# Changing an Antibody One Trial at a Time Against a Bacterial Nucleotidyltransferase Domain Protein

The target is a nucleotidyltransferase domain-containing protein from Bacteria; the sequence shown may be one domain of it.

Target sequence: MIGLSQKELEILKEVFKKFDNIKEVILFGSRALGKHRPSSDIDLAIKGNVDINTLSKLKFTLEEDTNLPYFFDVVIYDNLDNLELKKHIDEFGKRIL

Starting antibody, VH and VL, each numbered sequentially: VH: QVQLLESGAVLARPGTSVKISCKASGFTSKHPIMHWVKQRPGQGLEWIGGNKVDNGVTMYDPKFQGRVTITADTSTSTVFMELSSLRSEDTAVYYCARQERNAFAYWGQGTLVTVSS VL: DIQMTQSPSSLSASVGDRVTITCKASQDVYNILSWYQQKPEKAPKSLIYYADELEDGVPSRFSGSGSGTDYTLTISSLQPEDFATYYCLQLYSTPLTFGGGTKVEIK

Backbone model:
């Protein structure tokens, strides 16, 4: 259980659809492990033809243009240097787009 | 014209609490995110915490967790910061700021809180 | 937590000089970094968001650059009204953190 309602997931997916260059969105971190608190940030990894401009716009769209009760930490999967984080995303991440 | 207007200066005794306000006017964005920033005399800026006003979700810097409470009254477009168990190092100017496009785009004029022994 | 190391802490310059101020983050902040100007006894003023985007009404002599962990504010030709303290802020991840500030003084 990732701690998001079906309605919240639908709102997230509607935001993601505005970005035709995002091909995958993977939820990771405490929510993917089921170890989250209700107030925990949402950790998202994005894949596709994406760059830091995509990351920034997605983050402020989610935080400033929706009433979702979360803050978001977004990473670009292909830009990650941290191999342990890549392994965590690969092994435990939950694809939501 | 957009404006963030803070409440007036406060002189307080150690061990008491203070509650200061920040009233927003003229803004049209749907889901405001508001922040509080501390600045001691001659010192830099320090983030205290922030909240998503419409749903009440609040984040605090761990250094202030337990002594600071950030609240809002959406009917008056006002956010509040309450700081308890005041100490001399709490003497500072406290700013409210409004986040837009991942920046503190608008700032209040600041509220001086003086904690006298 | 992301640490922001701002340098120099102060500098002296003359009108017309090129001024460069840096912020180094302890980890990538994905250009979600902003710059602020503060004059004595005044609230900070937003200059630059997203590392290199000028706020409306900010003179074009101000510019931002950088990526990853290293960010720079440049004033191409310092004017009398630019003597102030400058701060960076990362807004990528909570707790949000400011750099320590750079005081720009007249030489």
């Amino acid at each position: 259980m990732i701690g998001l309602s079906q309605k919240e997931l639908e709102i997230l997916k509607e935001v993601f659809k505005k970005f035709d260059n995002i091909k995958e969105v993977i939820l990771f971190g405490s929510r993917a492990l089921g170890k989250h608190r209700p107030s925990s940030d949402i950790d998202l990894a994005i894949k596709g033809n994406v760059d830091i401009n995509t990351l920034s716009k997605l983050k402020f769209t989610l935080e400033e243009d929706t009433n979702l009760p979360y803050f978001f930490d977004v990473v670009i999967y292909d830009n990650l240097d941290n191999l342990e984080l890549k392994k965590h995303i690969d092994e435990f991440g939950k694809r939501i787009l | 014209q957009v404006q963030l207007l803070e409440s007036g200066a406060v002189l307080a005794r150690p061990g008491t609490s203070v509650k200061i306000s920040c009233k927003a006017s003229g803004f049209t964005s749907k889901h405001p995110i508001m922040h509080w920033v501390k600045q001691r005399p001659g010192q830099g800026l320090e983030w205290i915490g922030g909240n998503k006003v419409d749903n009440g979700v609040t984040m605090y810097d761990p250094k202030f967790q337990g002594r600071v409470t950030i609240t809002a009254d959406t009917s008056t477009s006002t956010v509040f910061m309450e700081l308890s168990s005041l100490r001399s190092e709490d003497t500072a100017v406290y700013y409210c700021a409004r986040q837009e496009r991942n920046a503190f785009a608008y700032w209040g004029q600041g509220t001086l809180v003086t904690v006298s022994s | 937590d992301i640490q922001m190391t701002q340098s120099p802490s102060s500098l002296s310059a003359s009108v017309g000089d090129r001024v460069t101020i840096t912020c180094k983050a302890s980890q990538d902040v994905y250009n979600i970094l902003s710059w602020y100007q503060q004059k004595p006894e005044k609230a900070p003023k937003s200059l630059i968001y997203y590392a290199d985007e000028l706020e409306d009404g900010v003179p074009s002599r101000f510019s931002g650059s950088g990526s990853g962990t290293d960010y720079t504010l440049t004033i191409s030709s310092l004017q009398p009204e630019d003597f102030a303290t400058y701060y960076c802020l990362q807004l990528y991840s909570t707790p949000l953190t400011f750099g320590g500030g750079t005081k720009v003084e007249i030489k």

Every structure and every outcome below is computed by a prediction model; none of the binding has been measured in an assay.

Trial 1. The swaps are VH K52H and N55G, both in CDR-H2, and VL Y50E in CDR-L2. Predicted affinity is much lower, and the starting antibody stays the working design. Before the swaps, VH K52 hydrogen-bonds to the backbone of target E63, L68 and Y70 and lies against E63 and F71. VH N55 bonds to N67, and VL Y50 bonds to N53 and to the backbone of I52 and N53. The variant has no reliable predicted placement, so its new contacts are unknown. One plausible factor is that glutamate puts a negative charge where tyrosine had offered an aromatic ring, but the three swaps cannot be separated.

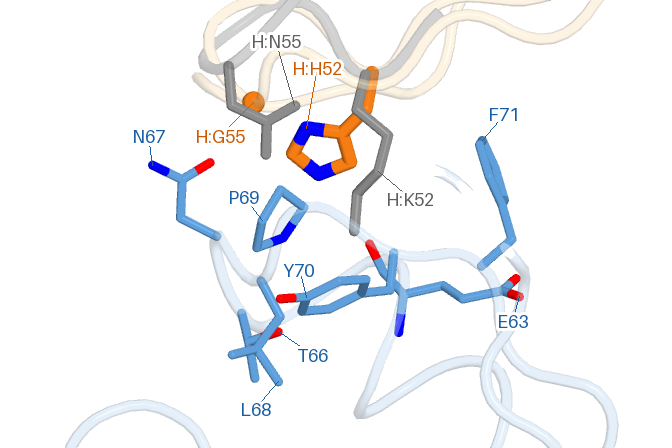
VH K52H and N55G, old side chains gray and new ones orange, laid onto the earlier pose near target residues E63, T66, N67, L68, P69, Y70 and F71 in blue. Here and below, any dashes link polar atoms that lie close in one sampled model; only those that persist from model to model count as bonds in the text.

Trial 2. The swaps are VH H31G in CDR-H1, D54K in CDR-H2 and R101L in CDR-H3. Predicted affinity is much lower, so none is kept. In the working design, VH H31 rests on target D65, T66 and N67, D54 only grazes N67, and the backbone of R101 hydrogen-bonds to E64. Glycine has no side chain to cover the surface H31 covered, which may contribute. The model places this variant without confidence, so the share of each swap stays open.

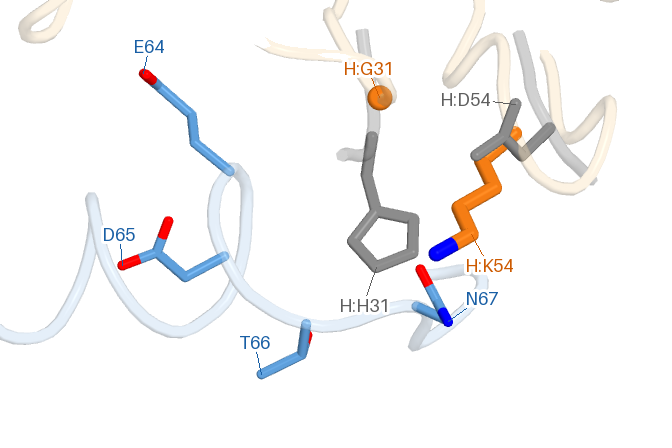
VH H31G and D54K near target residues E64, D65, T66 and N67.

Trial 3. The swaps are VH H31Y in CDR-H1, VH R101N in CDR-H3 and VL T94S in CDR-L3. Predicted affinity is much higher, and all three carry forward into the working design. VH Y31 keeps the contacts with target D65, T66 and N67 and adds E64. N101 keeps the backbone hydrogen bond to E64, and S94 touches D41 as lightly as T94 did. VH N102 loses its side-chain bond to S56 and its contact with F60, so not every change is a gain. The larger aromatic ring at 31 probably helps, though the trial does not isolate it.

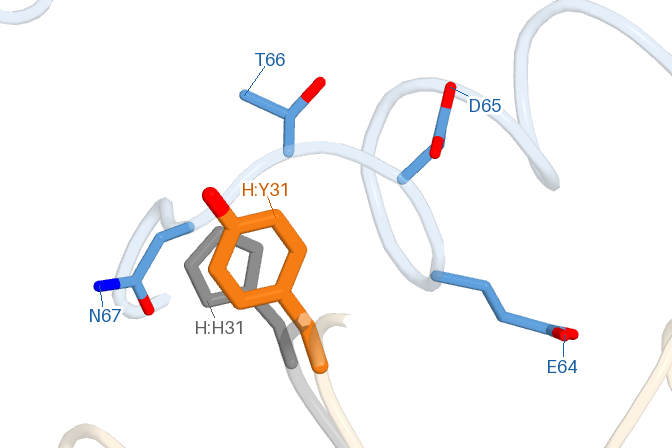
VH H31Y near target residues E64, D65, T66 and N67.

Trial 4. The only swap is VH N55W in CDR-H2. Predicted affinity is much lower, and N55 stays. In the working design, N55 hydrogen-bonds to target N67 and to the backbone of L68, and rests on P69. W55 still bonds to N67 and covers N67, L68 and P69, but the bond to the L68 backbone is gone. Farther off, VL S93 loses its hydrogen bond to D73. More surface contact does not compensate here; tryptophan may simply be too bulky for this spot.

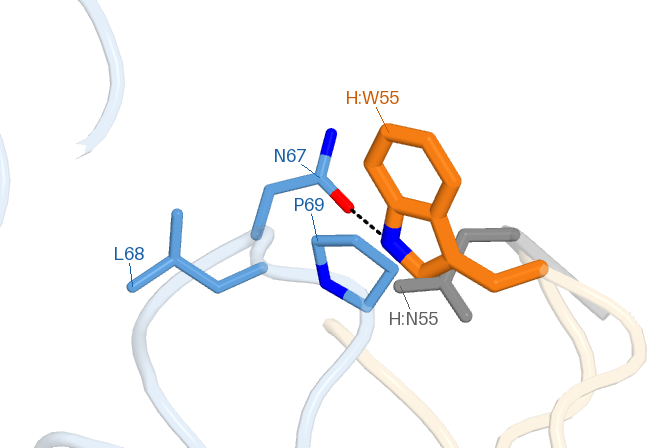
VH N55W near target residues N67, L68 and P69.

Trial 5. The only swap is VL L91N in CDR-L3. Predicted affinity is about unchanged, and the working design keeps L91. Leucine and asparagine alike make only a slight contact with target K59. Elsewhere the changes are mixed: VH K52 gains a hydrogen bond to the backbone of T66 but loses the one to Y70 and its contact with E63, while VH N102 gains a bond to E64. These gains and losses may roughly cancel.

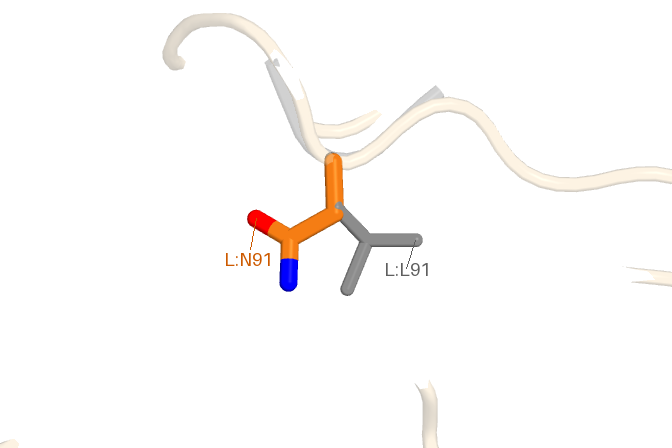
VL L91N, with no target residue close enough to be drawn.

Trial 6. The swaps are VH V57L in CDR-H2, VL N31Y in CDR-L1 and VL S93K in CDR-L3. Predicted affinity is much lower, and none is kept. VH L57 still covers target P69 and F71 and adds Y70, while VL Y31 still rests on I52. VL K93 lies against D73, where S93 had made a hydrogen bond. Lysine's positive charge should suit an aspartate, so the local chemistry does not explain the drop. Contacts also disappear in VH: Y31 leaves E64, I33 leaves F71 and K52 leaves E63. No single swap can be blamed.

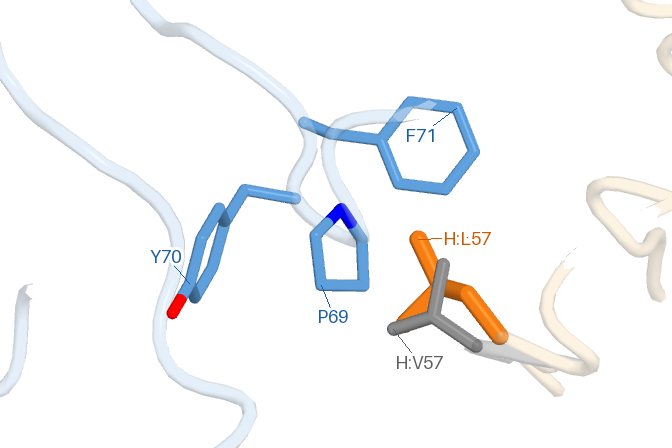
VH V57L near target residues P69, Y70 and F71.

Trial 7. The only swap is VL N31M in CDR-L1. Predicted affinity is much lower, and N31 stays. Methionine rests on target I52 just as asparagine does. Across the interface, VH Y31 loses its contact with E64, and VH N55 trades its hydrogen bond to the L68 backbone for one to the N67 backbone. Such modest shifts do not account for so large a drop, and the contacts leave it unexplained.

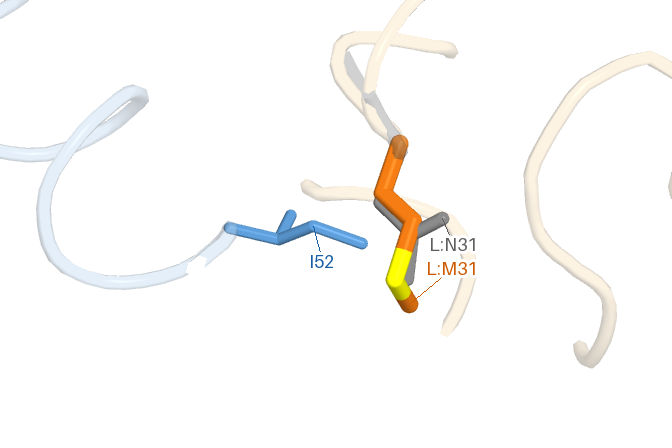
VL N31M near target residue I52.

Trial 8. The only swap is VL Y50S in CDR-L2. Predicted affinity is lower, and Y50 stays. In the working design this tyrosine rests on target S56, which the shorter serine only skims. VH N102 gains a hydrogen bond to the S56 backbone, but VH K52 loses its contact with E63 and its bond to the Y70 backbone. The likeliest local reason is size: serine is too small to replace the ring's coverage.

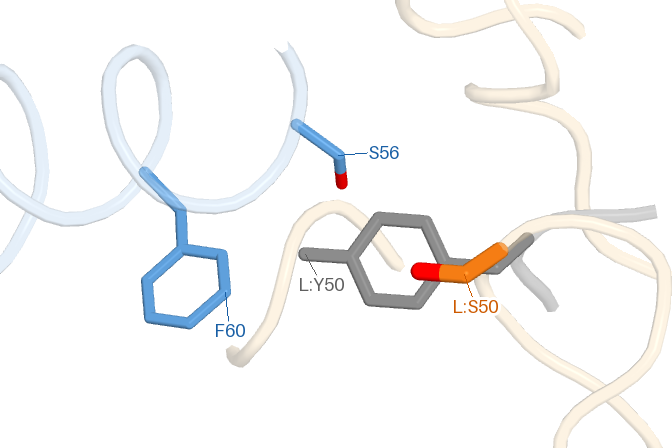
VL Y50S near target residues S56 and F60.

Trial 9. The swaps are VH Y31F in CDR-H1, VH N55D in CDR-H2 and VL Y50D in CDR-L2. Predicted affinity is much lower, and all three are dropped. In the working design, VH Y31 covers target E64, D65, T66 and N67, N55 bonds to N67 and the L68 backbone, and VL Y50 rests on S56. The model finds no trustworthy placement for the variant. Two new negative charges facing a target surface that includes E64 and D65 may be unfavorable, but the trial cannot separate them from the loss of tyrosine's hydroxyl.

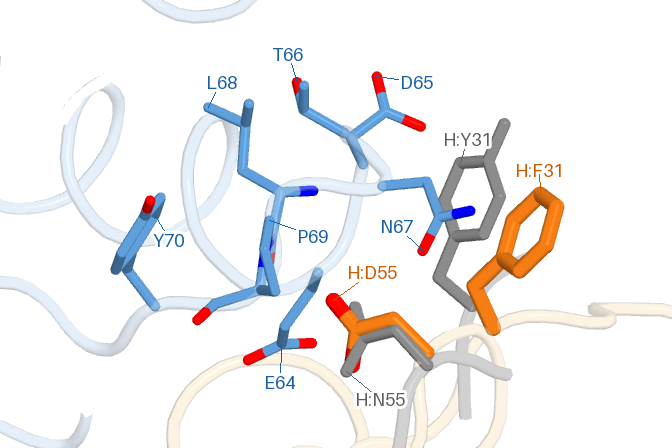
VH Y31F and N55D laid onto the earlier pose near target residues E64, D65, T66, N67, L68, P69 and Y70.

Trial 10. The swaps are VH K52W in CDR-H2 and VH Q99N and N101V in CDR-H3. Predicted affinity is much lower, and the working design is unchanged. There, K52 bonds to the backbone of target E63, L68 and Y70, Q99 bonds to E64 and lies against it, and the backbone of N101 also bonds to E64. The variant's placement is unreliable. Tryptophan lacks lysine's positive charge, a plausible handicap beside E63, but the CDR-H3 swaps may matter as much.

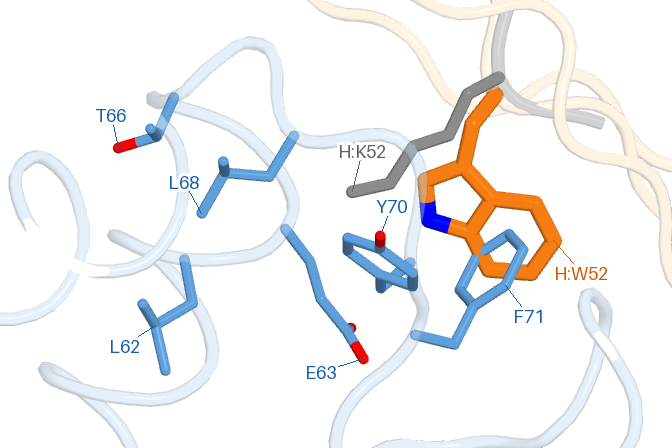
VH K52W laid onto the earlier pose near target residues L62, E63, T66, L68, Y70 and F71.

Trial 11. The swaps are VH Y31T and I33F in CDR-H1 and T58I in CDR-H2. Predicted affinity is much lower, and none is kept. VH Y31 covers target E64, D65, T66 and N67 in the working design, I33 sits against E63 and F71, and T58 just brushes F71. With no dependable placement, the new contacts cannot be read. Threonine is much smaller than tyrosine and lacks its ring, so lost coverage at 31 is a reasonable suspicion, not a demonstrated cause.

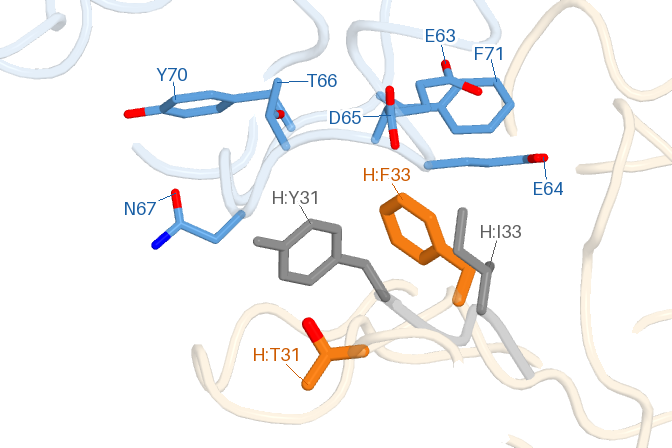
VH I33F and Y31T near target residues E63, E64, D65, T66, N67, Y70 and F71.

Trial 12. The only swap is VL L91W in CDR-L3. Predicted affinity is much lower, and L91 stays. Despite its size, tryptophan makes only glancing contact with target K59 and E63. Its neighbor VL Y92 loses the backbone hydrogen bond to K59, and VH Y31 loses its contact with E64. The bulk of the new ring may disturb its surroundings without earning contacts in return.

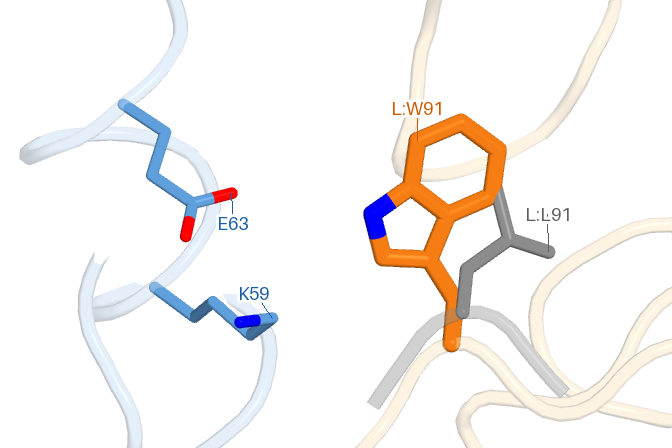
VL L91W near target residues K59 and E63.

Trial 13. The swaps are VH V57F in CDR-H2, VH N102K in CDR-H3 and VL Y30H in CDR-L1. Predicted affinity is much lower, and none is kept. VH F57 reaches target S39 and Y70 as well as the P69 and F71 that V57 touches. VH K102 forms a salt bridge with E63 but sits near the like charge of K59. VL H30 keeps L55 but loses I76, and VL S93 loses its hydrogen bond to D73. Charge repulsion at K59 may offset the salt bridge, though the swaps are not separated.

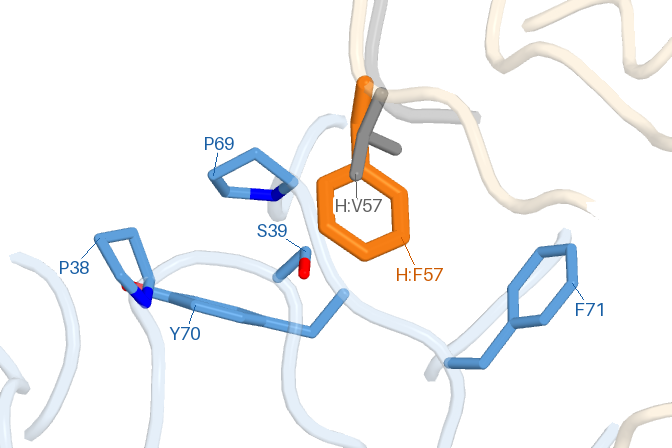
VH V57F near target residues P38, S39, P69, Y70 and F71.

Trial 14. The swaps are VH V57A in CDR-H2, VL Y30W in CDR-L1 and VL Y92S in CDR-L3. Predicted affinity is higher, and all three carry forward. VL W30 extends from target L55 and I76 to I52, V75, N79 and L80 as well. The other two swaps give up contacts: VH A57 keeps P69 but loses F71, and VL S92 keeps its backbone hydrogen bond to K59 but loses the side-chain bond to the V74 backbone. The broad, largely nonpolar coverage by W30 is the likeliest benefit, but the trial does not prove it.

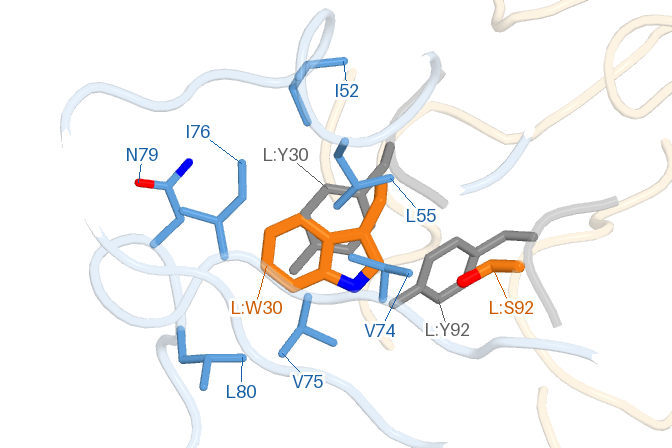
VL Y30W and Y92S near target residues I52, L55, V74, V75, I76, N79 and L80.

Trial 15. The only swap is VL L91N in CDR-L3, now beside W30 and S92. Predicted affinity is higher, and N91 carries forward. Where L91 only skimmed target K59, the backbone of N91 hydrogen-bonds to it. VH N102 also gains hydrogen bonds to E63 and E64. These added polar contacts plausibly explain the gain. The same swap left predicted affinity about unchanged in trial 5, so its value appears to depend on its surroundings.

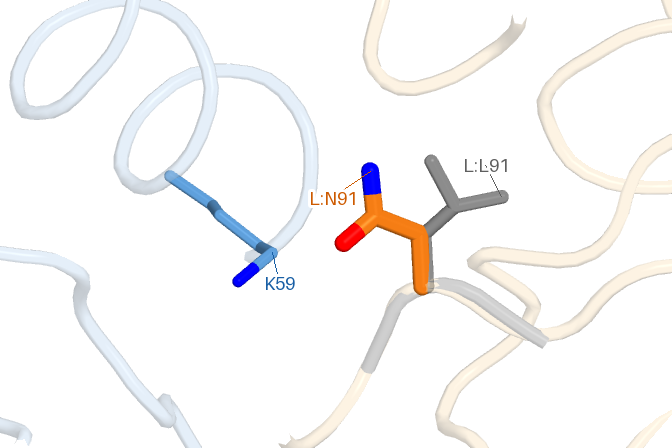
VL L91N near target residue K59.

Trial 16. The only swap is VL S94T in CDR-L3. Predicted affinity is about unchanged, and the working design keeps S94. Serine only grazes target D41, whereas threonine lies against it and hydrogen-bonds to it, through its backbone as well. Those extra contacts bring no visible predicted benefit, and the model's contacts do not show why.

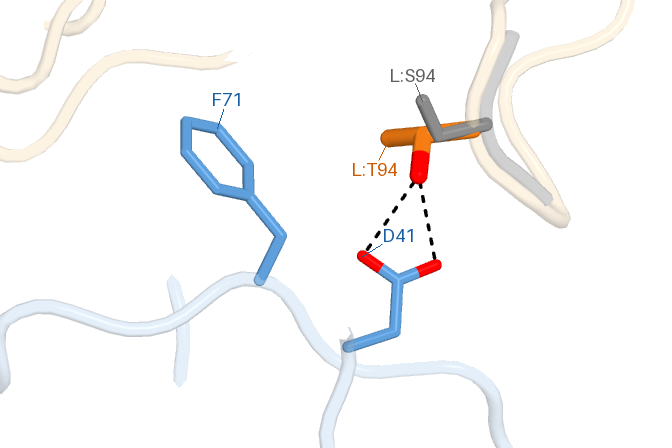
VL S94T near target residues D41 and F71.

The overall best is the design from trial 15, with predicted affinity much higher than that of the starting antibody. It carries VH H31Y, V57A and R101N, and VL Y30W, L91N, Y92S and T94S.

Final antibody, VH and VL: VH: QVQLLESGAVLARPGTSVKISCKASGFTSKYPIMHWVKQRPGQGLEWIGGNKVDNGATMYDPKFQGRVTITADTSTSTVFMELSSLRSEDTAVYYCARQENNAFAYWGQGTLVTVSS VL: DIQMTQSPSSLSASVGDRVTITCKASQDVWNILSWYQQKPEKAPKSLIYYADELEDGVPSRFSGSGSGTDYTLTISSLQPEDFATYYCLQNSSSPLTFGGGTKVEIK

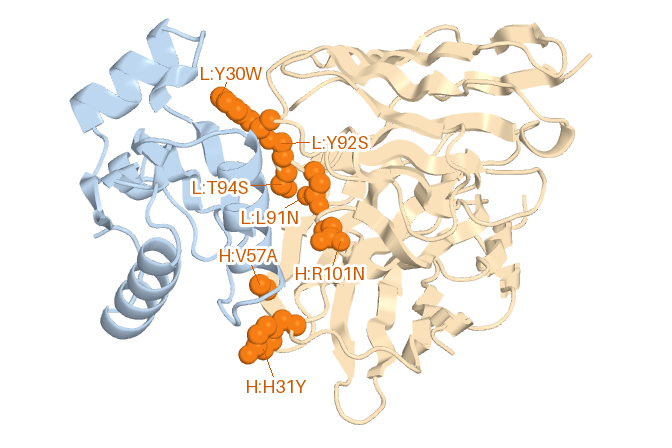
The whole final complex, with the target pale blue, the antibody pale orange and the side chains that differ from the start shown as orange spheres.

What this target wants from a binder, as far as these predictions go, is a close fit on two sides. On the VH side, they favor tyrosine at 31, over E64, D65, T66 and N67; lysine at 52, bonding to the target's backbone; and asparagine at 55, bonding to N67 and L68. Of these, only N55 is tested by a swap on its own, and tryptophan there is clearly disfavored. Small alanine at 57 appears in a favored design, while leucine and phenylalanine appear only in disfavored ones, always with other swaps. In CDR-H3, Q99, N101 and N102 all bond to E64, so polar side chains at 99 and 102 look suitable; at 101 the contact comes from the backbone.

On the VL side, the predictions favor a broad aromatic residue at 30, against the nonpolar patch around L55 and I76, and tyrosine at 50, where serine alone is worse. They favor keeping asparagine at 31, although the contacts do not say why. At 91, asparagine is neutral or helpful depending on its neighbors, and tryptophan is best avoided. At 94, serine and threonine look interchangeable.

The broader caution is that extra contact is not enough: several bulky swaps touch more of the target and still fare worse. Acidic swaps at VH 55 and VL 50 also look unpromising, though they were never tried alone.